The binder covers a surface formed by a helical stretch of the target, a short loop and the strand that follows, where hydrophobic side chains lie among polar and charged ones. The target is an antibiotic biosynthesis monooxygenase from Alphaproteobacteria, and the binder is a 77-residue minibinder that meets it mainly through its second and third helices.

Target sequence: MTHTFFNIITLPEGDDTEALKAWAAVGDWMEQQPGFLGSTLYRNRRQPNTLINKGRYETEDSFMASVKNPEFQRLSQVLTDLGVERLAGLYDEIKSFGAGGN

Starting binder: MDEEILKLTKEVELKNEKEAEGFFLFSKQFVDFVIFNPKKKELFRNNFVYWANYLWDVPEEAAEKLADKLIKVAEAQ

The two are predicted to dock like this:
Amino acid sequence: MTHTFFNIITLPEGDDTEALKAWAAVGDWMEQQPGFLGSTLYRNRRQPNTLINKGRYETEDSFMASVKNPEFQRLSQVLTDLGVERLAGLYDEIKSFGAGGN
Amino acid sequence: MDEEILKLTKEVELKNEKEAEGFFLFSKQFVDFVIFNPKKKELFRNNFVYWANYLWDVPEEAAEKLADKLIKVAEAQ
């Protein structure tokens, strides 16, 4: 069973180049961590300073070990210094709907 | 400010002392969130208490007391 993590991200208005670079640095570090299964960063088309990151981890323990690591916290501080808000959580699936066959 | 945050986080007894640096840095980020967005301090307080309990096993009452002290540090800025 994989564990899905969503981070709702609010960028300060204006040039987000440095914020996206800082996010990539966190992602590059996370790619090297045991149990990380991947993540994808999405931008809201109508609210371009709102992003969502969907991440997946093998186990709850692997997620916890990664985010408790002081290096993760140090890398994410760069985002905080840039004024990037983040509201993260683990999400359970309530219901899924399939695409139609026909 | 960092010295005050460090002192306050050390008042909380962690289950694993190797995790103290991560907890300090997380607590520092909480202070910065409150400084940057004071109108959202209750949202950030609830978030801090949840993650302190979930990640570092800090008892909820202890996490609430710490959060309130850290908010005072943020508001003194």

Every structure here is a prediction, and every outcome is inferred from those predictions rather than measured. Each design makes one or two swaps in the parent, the best binder so far. Binder residues discussed in the text are numbered 56 or below, and target residues 60 or above.

## Design 1: W51Y

Binder W51, in the third helix, lies against target F63, A88 and G89. Replacing it with tyrosine is computed to be favorable, and this design becomes the parent. Y51 gives up F63 and G89 but stays against A88 and hydrogen bonds to its backbone, while binder Q29 loses its bond to S76. The hydroxyl probably helps by satisfying a polar group on the target's strand.

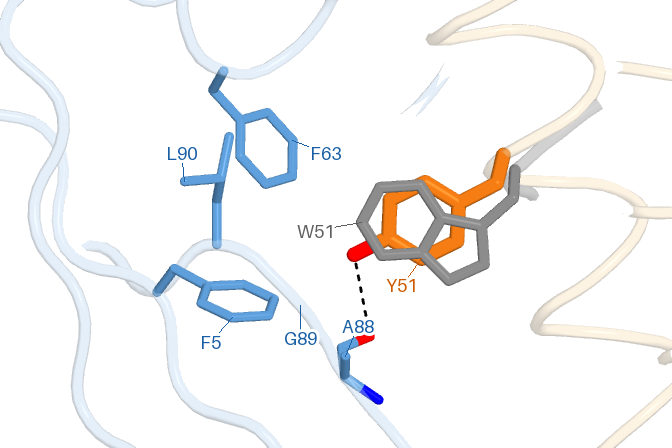
W51Y near target F63, A88 and G89, with the old side chain gray, the new one orange and target residues blue. Only one of the repeated predictions is pictured each time, with dashes for its possible hydrogen bonds; the description keeps to bonds found in a majority of the models.

## Design 2: E19D

E19, in the second helix, rests against target K68 and forms a salt bridge with it. Shortening it to aspartate is computed to be unfavorable, so the parent stands. No reliable pose emerges. The charge is unchanged, which suggests that reaching K68 takes glutamate's extra methylene.

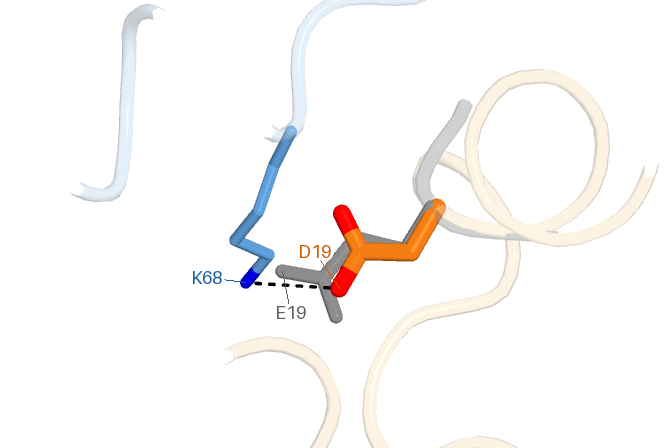
E19D beside target K68.

## Design 3: W56E

W56, in the third helix, also lies against target K68. Glutamate here is computed to be strongly unfavorable and is dropped. The binder cannot be placed with confidence. Although an acid could pair with the lysine, it apparently cannot replace a broad ring.

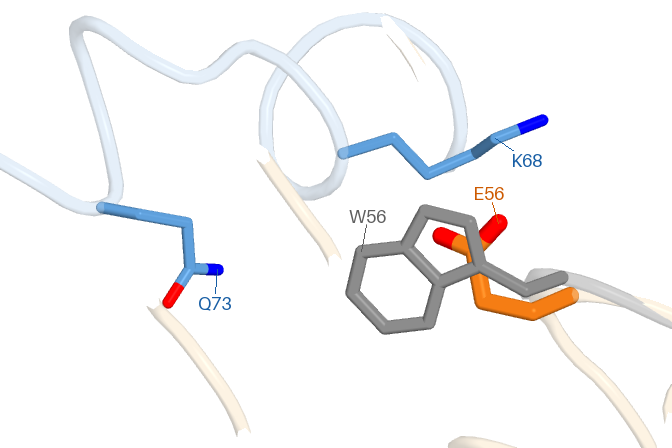
W56E laid onto the parent's pose, near target K68 and Q73.

## Design 4: W56Y

Tyrosine now takes the place of the tryptophan against K68. This swap is computed to be highly unfavorable, and W56 stays. With the pose uncertain, we can only infer that aromatic character is insufficient and that the indole's size or shape matters.

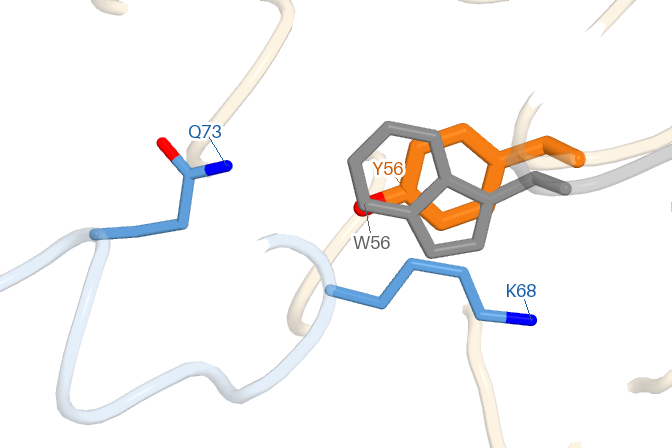
W56Y near target K68 and Q73.

## Design 5: K40R

K40, in a binder loop, forms a salt bridge with target E85. Arginine is computed to be very unfavorable, leaving the parent unchanged. No dependable pose results, and the contacts do not explain why a swap that keeps the charge costs so much.

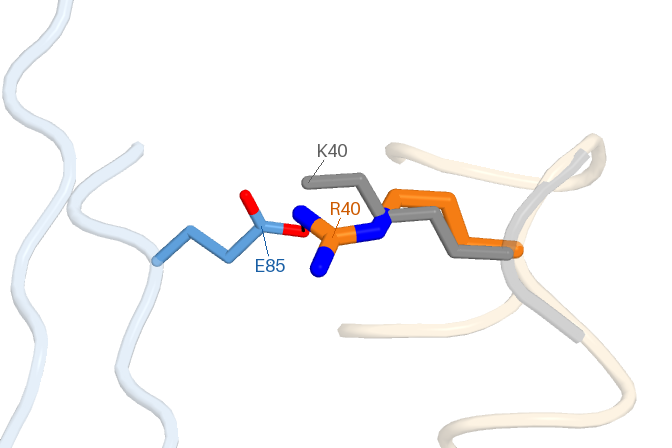
K40R beside target E85.

## Design 6: F26Y and D32Y

In the second helix, F26 touches target Q73, while D32 hydrogen bonds to Q77, contacts T80 and sits near the like-charged D81. Making both tyrosine is computed to be strongly unfavorable, and neither is kept. The model finds no convincing pose. Either the hydroxyl at 26 or the bulk at 32 could be responsible.

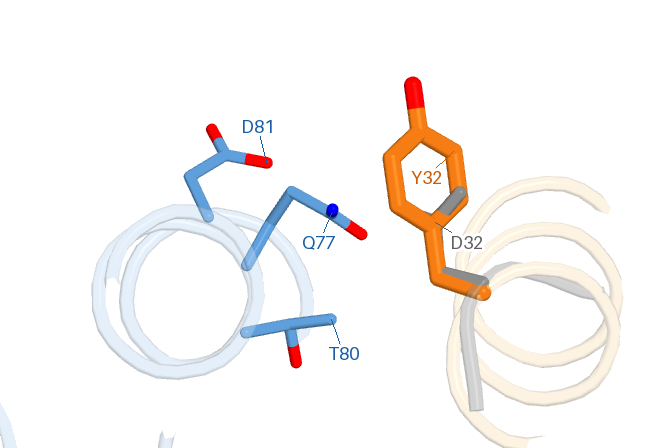
D32Y near target Q77, T80 and D81.

## Design 7: E19A and F26Y

These swaps alter the salt bridge from E19 to K68 and the ring that F26 sets against Q73. Together they are computed to be highly unfavorable and are discarded. The pose is again uncertain. Alanine cannot form a salt bridge, but F26Y, shared with design 6, may also contribute.

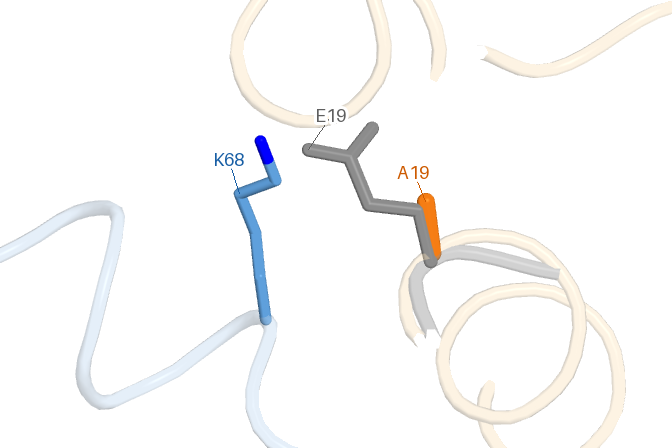
E19A laid onto the parent's pose, beside target K68.

## Design 8: L25N and N47V

L25, in the second helix, lies against target P70 and Q73; N47, in the third, touches L87. The pair of swaps is computed to be very unfavorable, so the parent remains. No trustworthy pose is found. Asparagine may suit the nonpolar proline ring poorly, and branched valine may strain a helix, but the effects cannot be separated.

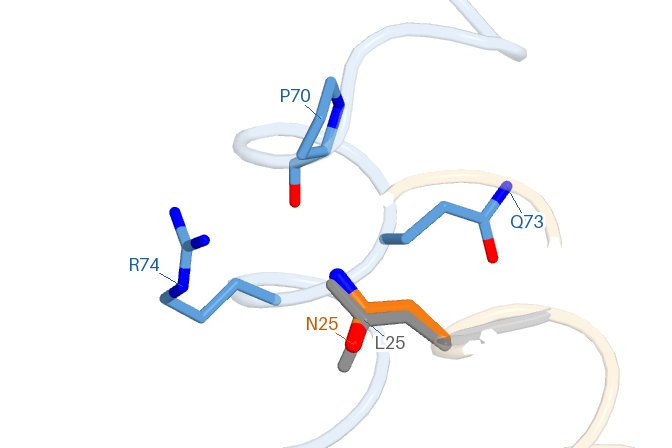
L25N laid onto the parent's pose, near target P70, Q73 and R74.

## Design 9: F36R and F44Y

F36, in the second helix, contacts target T80, and F44, in the third, contacts E85. This combination is computed to be strongly favorable, and both swaps enter the parent.

Y44 keeps its ring against E85 and adds a hydrogen bond to it, while R36 only grazes T80, D81, L82 and G83. Binder Q29 regains its bond to S76, D32 loses contact with T80, and N37 and K40 lose their links to E85. Both a hydroxyl donor and a positive charge plausibly suit this acidic region, though neither swap can be credited alone.

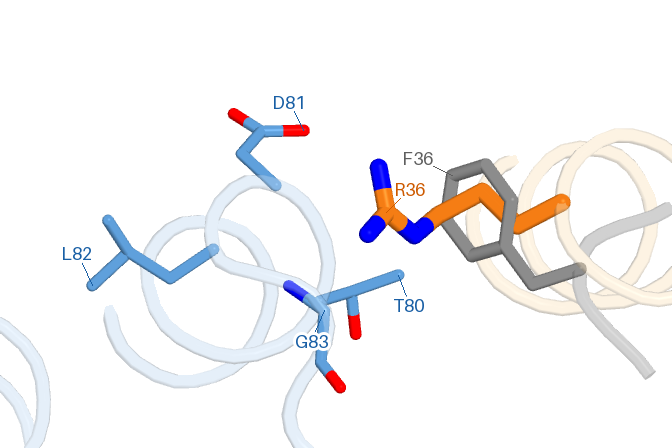
F36R near target T80, D81, L82 and G83.

## Design 10: Y51W and W56E

Y51 bonds to the backbone of target A88, and W56 lies against K68. Restoring tryptophan at 51 while placing glutamate at 56 is computed to be highly unfavorable, and the parent is retained. The binder has no well-supported pose. This agrees with designs 1 and 3, which preferred Y51 and W56 separately.

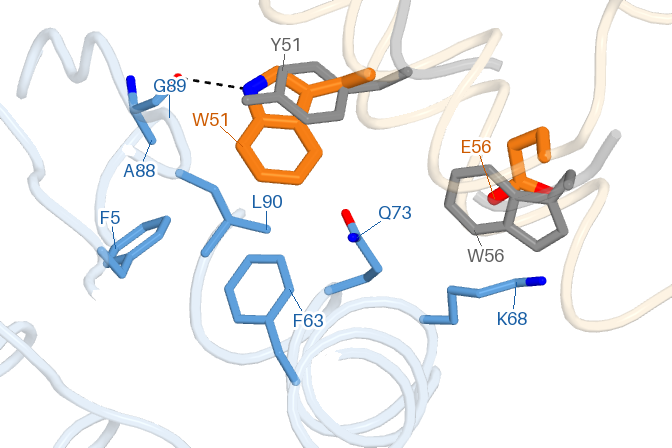
Y51W and W56E near target F63, K68, Q73 and A88.

## Design 11: Y44R

Y44 both rests on target E85 and hydrogen bonds to it. Arginine is computed to be unfavorable here, so tyrosine stays. R44 bonds to the backbone of R86 instead of pairing with E85. Binder N37 and K40 recover their links to E85, while F33 loses touch with it. The tyrosine's combined packing and bonding seem to be worth more than those recovered links.

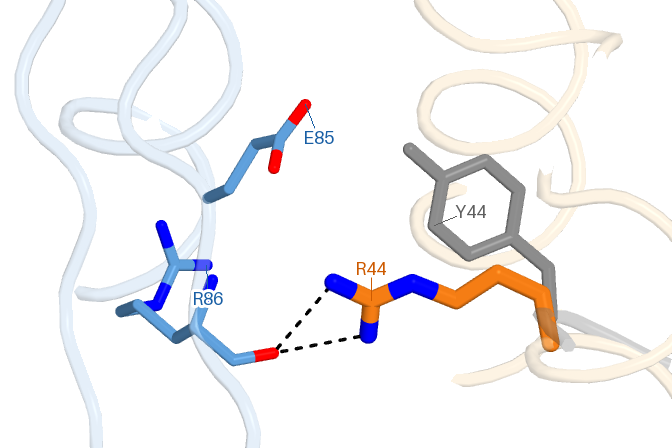
Y44R near target E85 and R86.

## Design 12: W56L

Leucine replaces the tryptophan that lies along target K68. The swap is computed to be very unfavorable and is set aside, with no reliable pose. Since glutamate, tyrosine and leucine all fall short, the full indole is probably needed, whether to cover K68 or to support the binder's own fold.

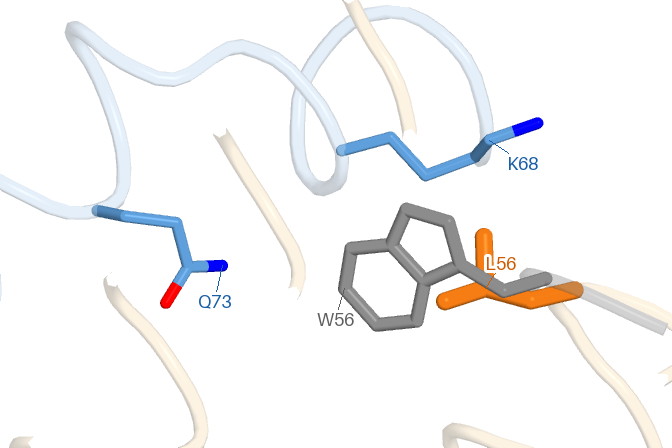
W56L laid onto the parent's pose, near target K68 and Q73.

## Design 13: L55D

L55, in the third helix, nestles against target M64, V67 and K68, with a backbone hydrogen bond to K68. Aspartate is computed to be strongly unfavorable, and leucine is kept. The placement becomes uncertain. Burying a charge against methionine and valine likely costs more than the nearby lysine can repay.

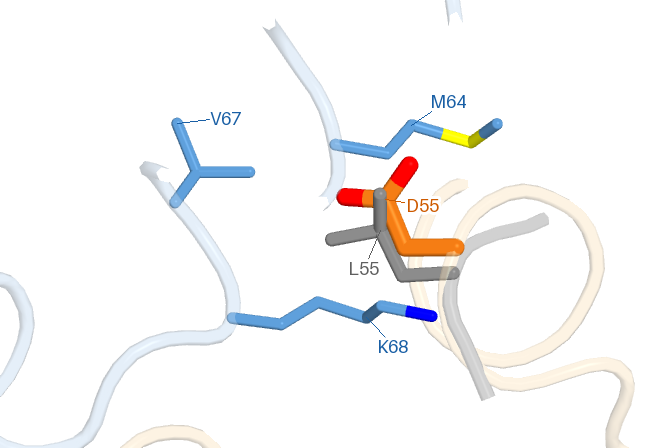
L55D near target M64, V67 and K68.

## Design 14: Y54V

Y54, next along that helix, contacts target E60 and M64 and hydrogen bonds to E60. The change to valine is computed to be highly unfavorable and goes no further. V54 merely brushes M64. Binder K40 regains its salt bridge to E85, while Y44 stops packing there. Valine appears too short to fill the site and has no hydroxyl for E60.

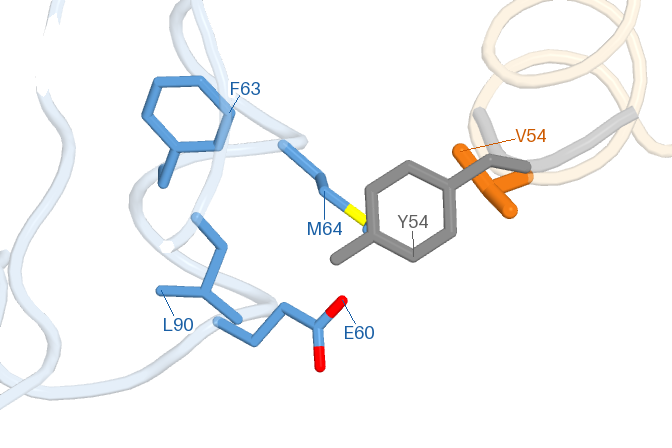
Y54V near target E60, F63, M64 and L90.

## Design 15: D32T

D32 hydrogen bonds to target Q77 but lies close to the acidic D81. Threonine is computed to be strongly favorable, giving a new parent. T32 preserves the bond to Q77 and packs against T80, although binder F33 loses contact with E85. The likely gain is that a small, neutral side chain removes the repulsion while keeping the useful bond.

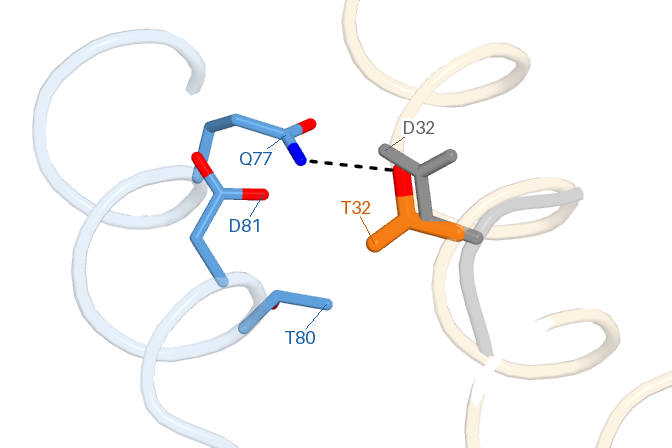
D32T near target Q77, T80 and D81.

## Design 16: L25F

In this parent, L25 touches target P70, Q73 and R74. Enlarging it to phenylalanine is computed to be very unfavorable, so L25 stays. F25 keeps Q73 and R74 but leaves P70. Binder K18, K28 and F33 pick up contacts, yet Q29 loses hydrogen bonds to Q73 and S76. The ring probably shifts the helix enough to disturb that polar network.

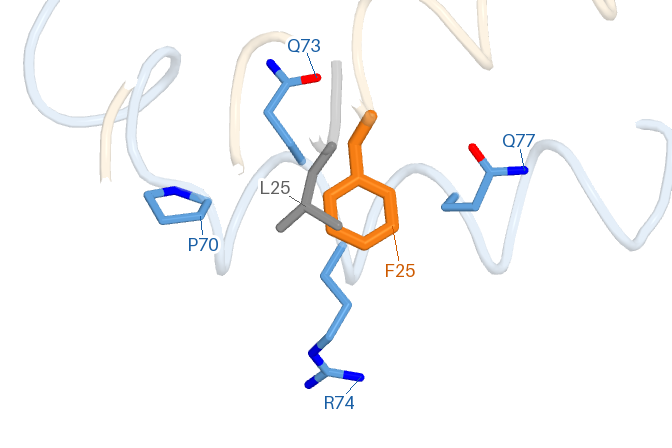
L25F near target P70, Q73, R74 and Q77.

## Design 17: E19P and Y54G

E19 pairs with target K68, and Y54 engages E60 and M64. Proline and glycine at these positions are computed to be strongly unfavorable, and both are rejected. No credible pose remains. Each swap removes an interacting side chain and tends to destabilize a helix, so either could account for the result.

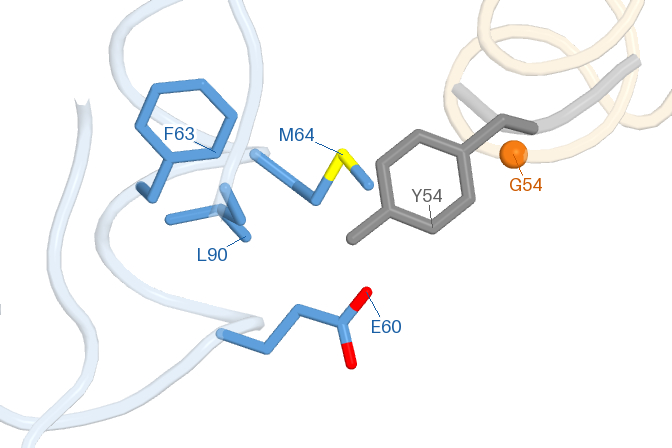
Y54G near target E60, F63, M64 and L90.

## Design 18: Q29M and L55I

Q29, in the second helix, hydrogen bonds to target Q73, S76, T80 and R86, while L55 contacts M64, V67 and K68. The double swap is computed to be highly unfavorable, and the parent holds.

M29 makes only glancing contact with T80 and R86, and I55 loses M64 and the backbone bond to K68. Binder L25, F26 and T32 also lose interactions, despite gains at F33, N37 and K40. Methionine cannot reproduce an amide's hydrogen bonds, but the altered branching at 55 may share the blame.

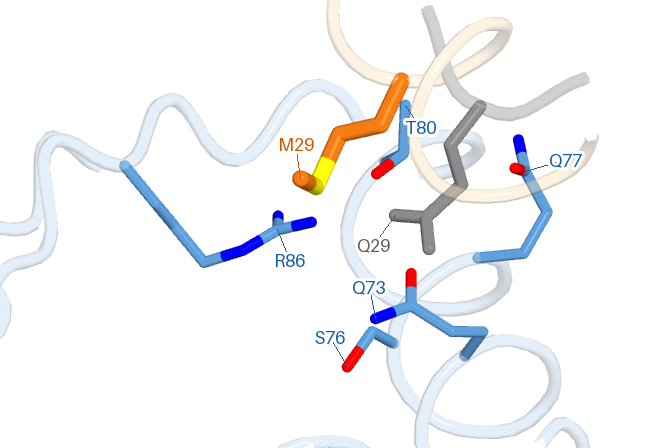
Q29M near target Q73, S76, Q77, T80 and R86.

## What the target wants

The best binder is design 15, which carries D32T, F36R, F44Y and W51Y. It is computed to be much more favorable than the start, with a confidently predicted interface in which R36 hydrogen bonds to the backbone of target T80 and D81.

Final binder: MDEEILKLTKEVELKNEKEAEGFFLFSKQFVTFVIRNPKKKELYRNNFVYYANYLWDVPEEAAEKLADKLIKVAEAQ

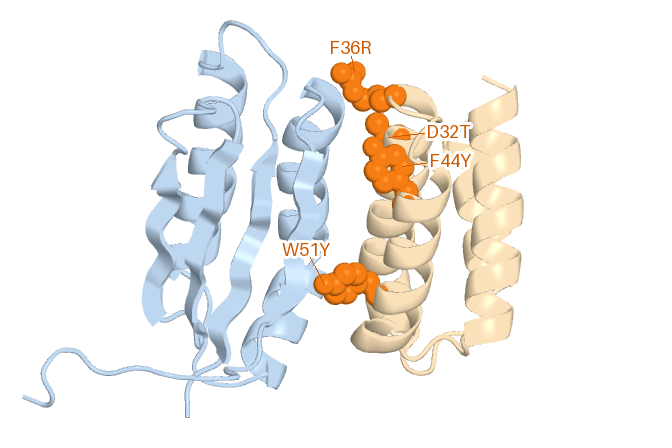
The final complex, with the target pale blue, the binder pale orange and side chains that differ from the start as orange spheres.

Around target M64, V67 and K68, the predictions favor leucine at binder position 55, tryptophan at 56 and glutamate at 19. Along the helix from P70 to D81, they favor leucine at 25 and a small, neutral hydrogen-bonding residue at 32. Q29 sits at the center of the polar network there and is best retained, as is F26, although neither was changed alone.

The predictions also favor tyrosines where a hydroxyl can find a partner: 51 at the backbone of target A88, 54 at E60 and 44 at E85. Arginine at 36 is supported only in combination with Y44.

They disfavor an acid beside target D81 or against M64 and V67, smaller side chains at binder positions 19, 54 and 56, and a bulky ring at 25. Charge matching alone is a poor guide, since glutamate near K68 at position 56 and arginine near E85 at 40 or 44 are all computed to be unfavorable.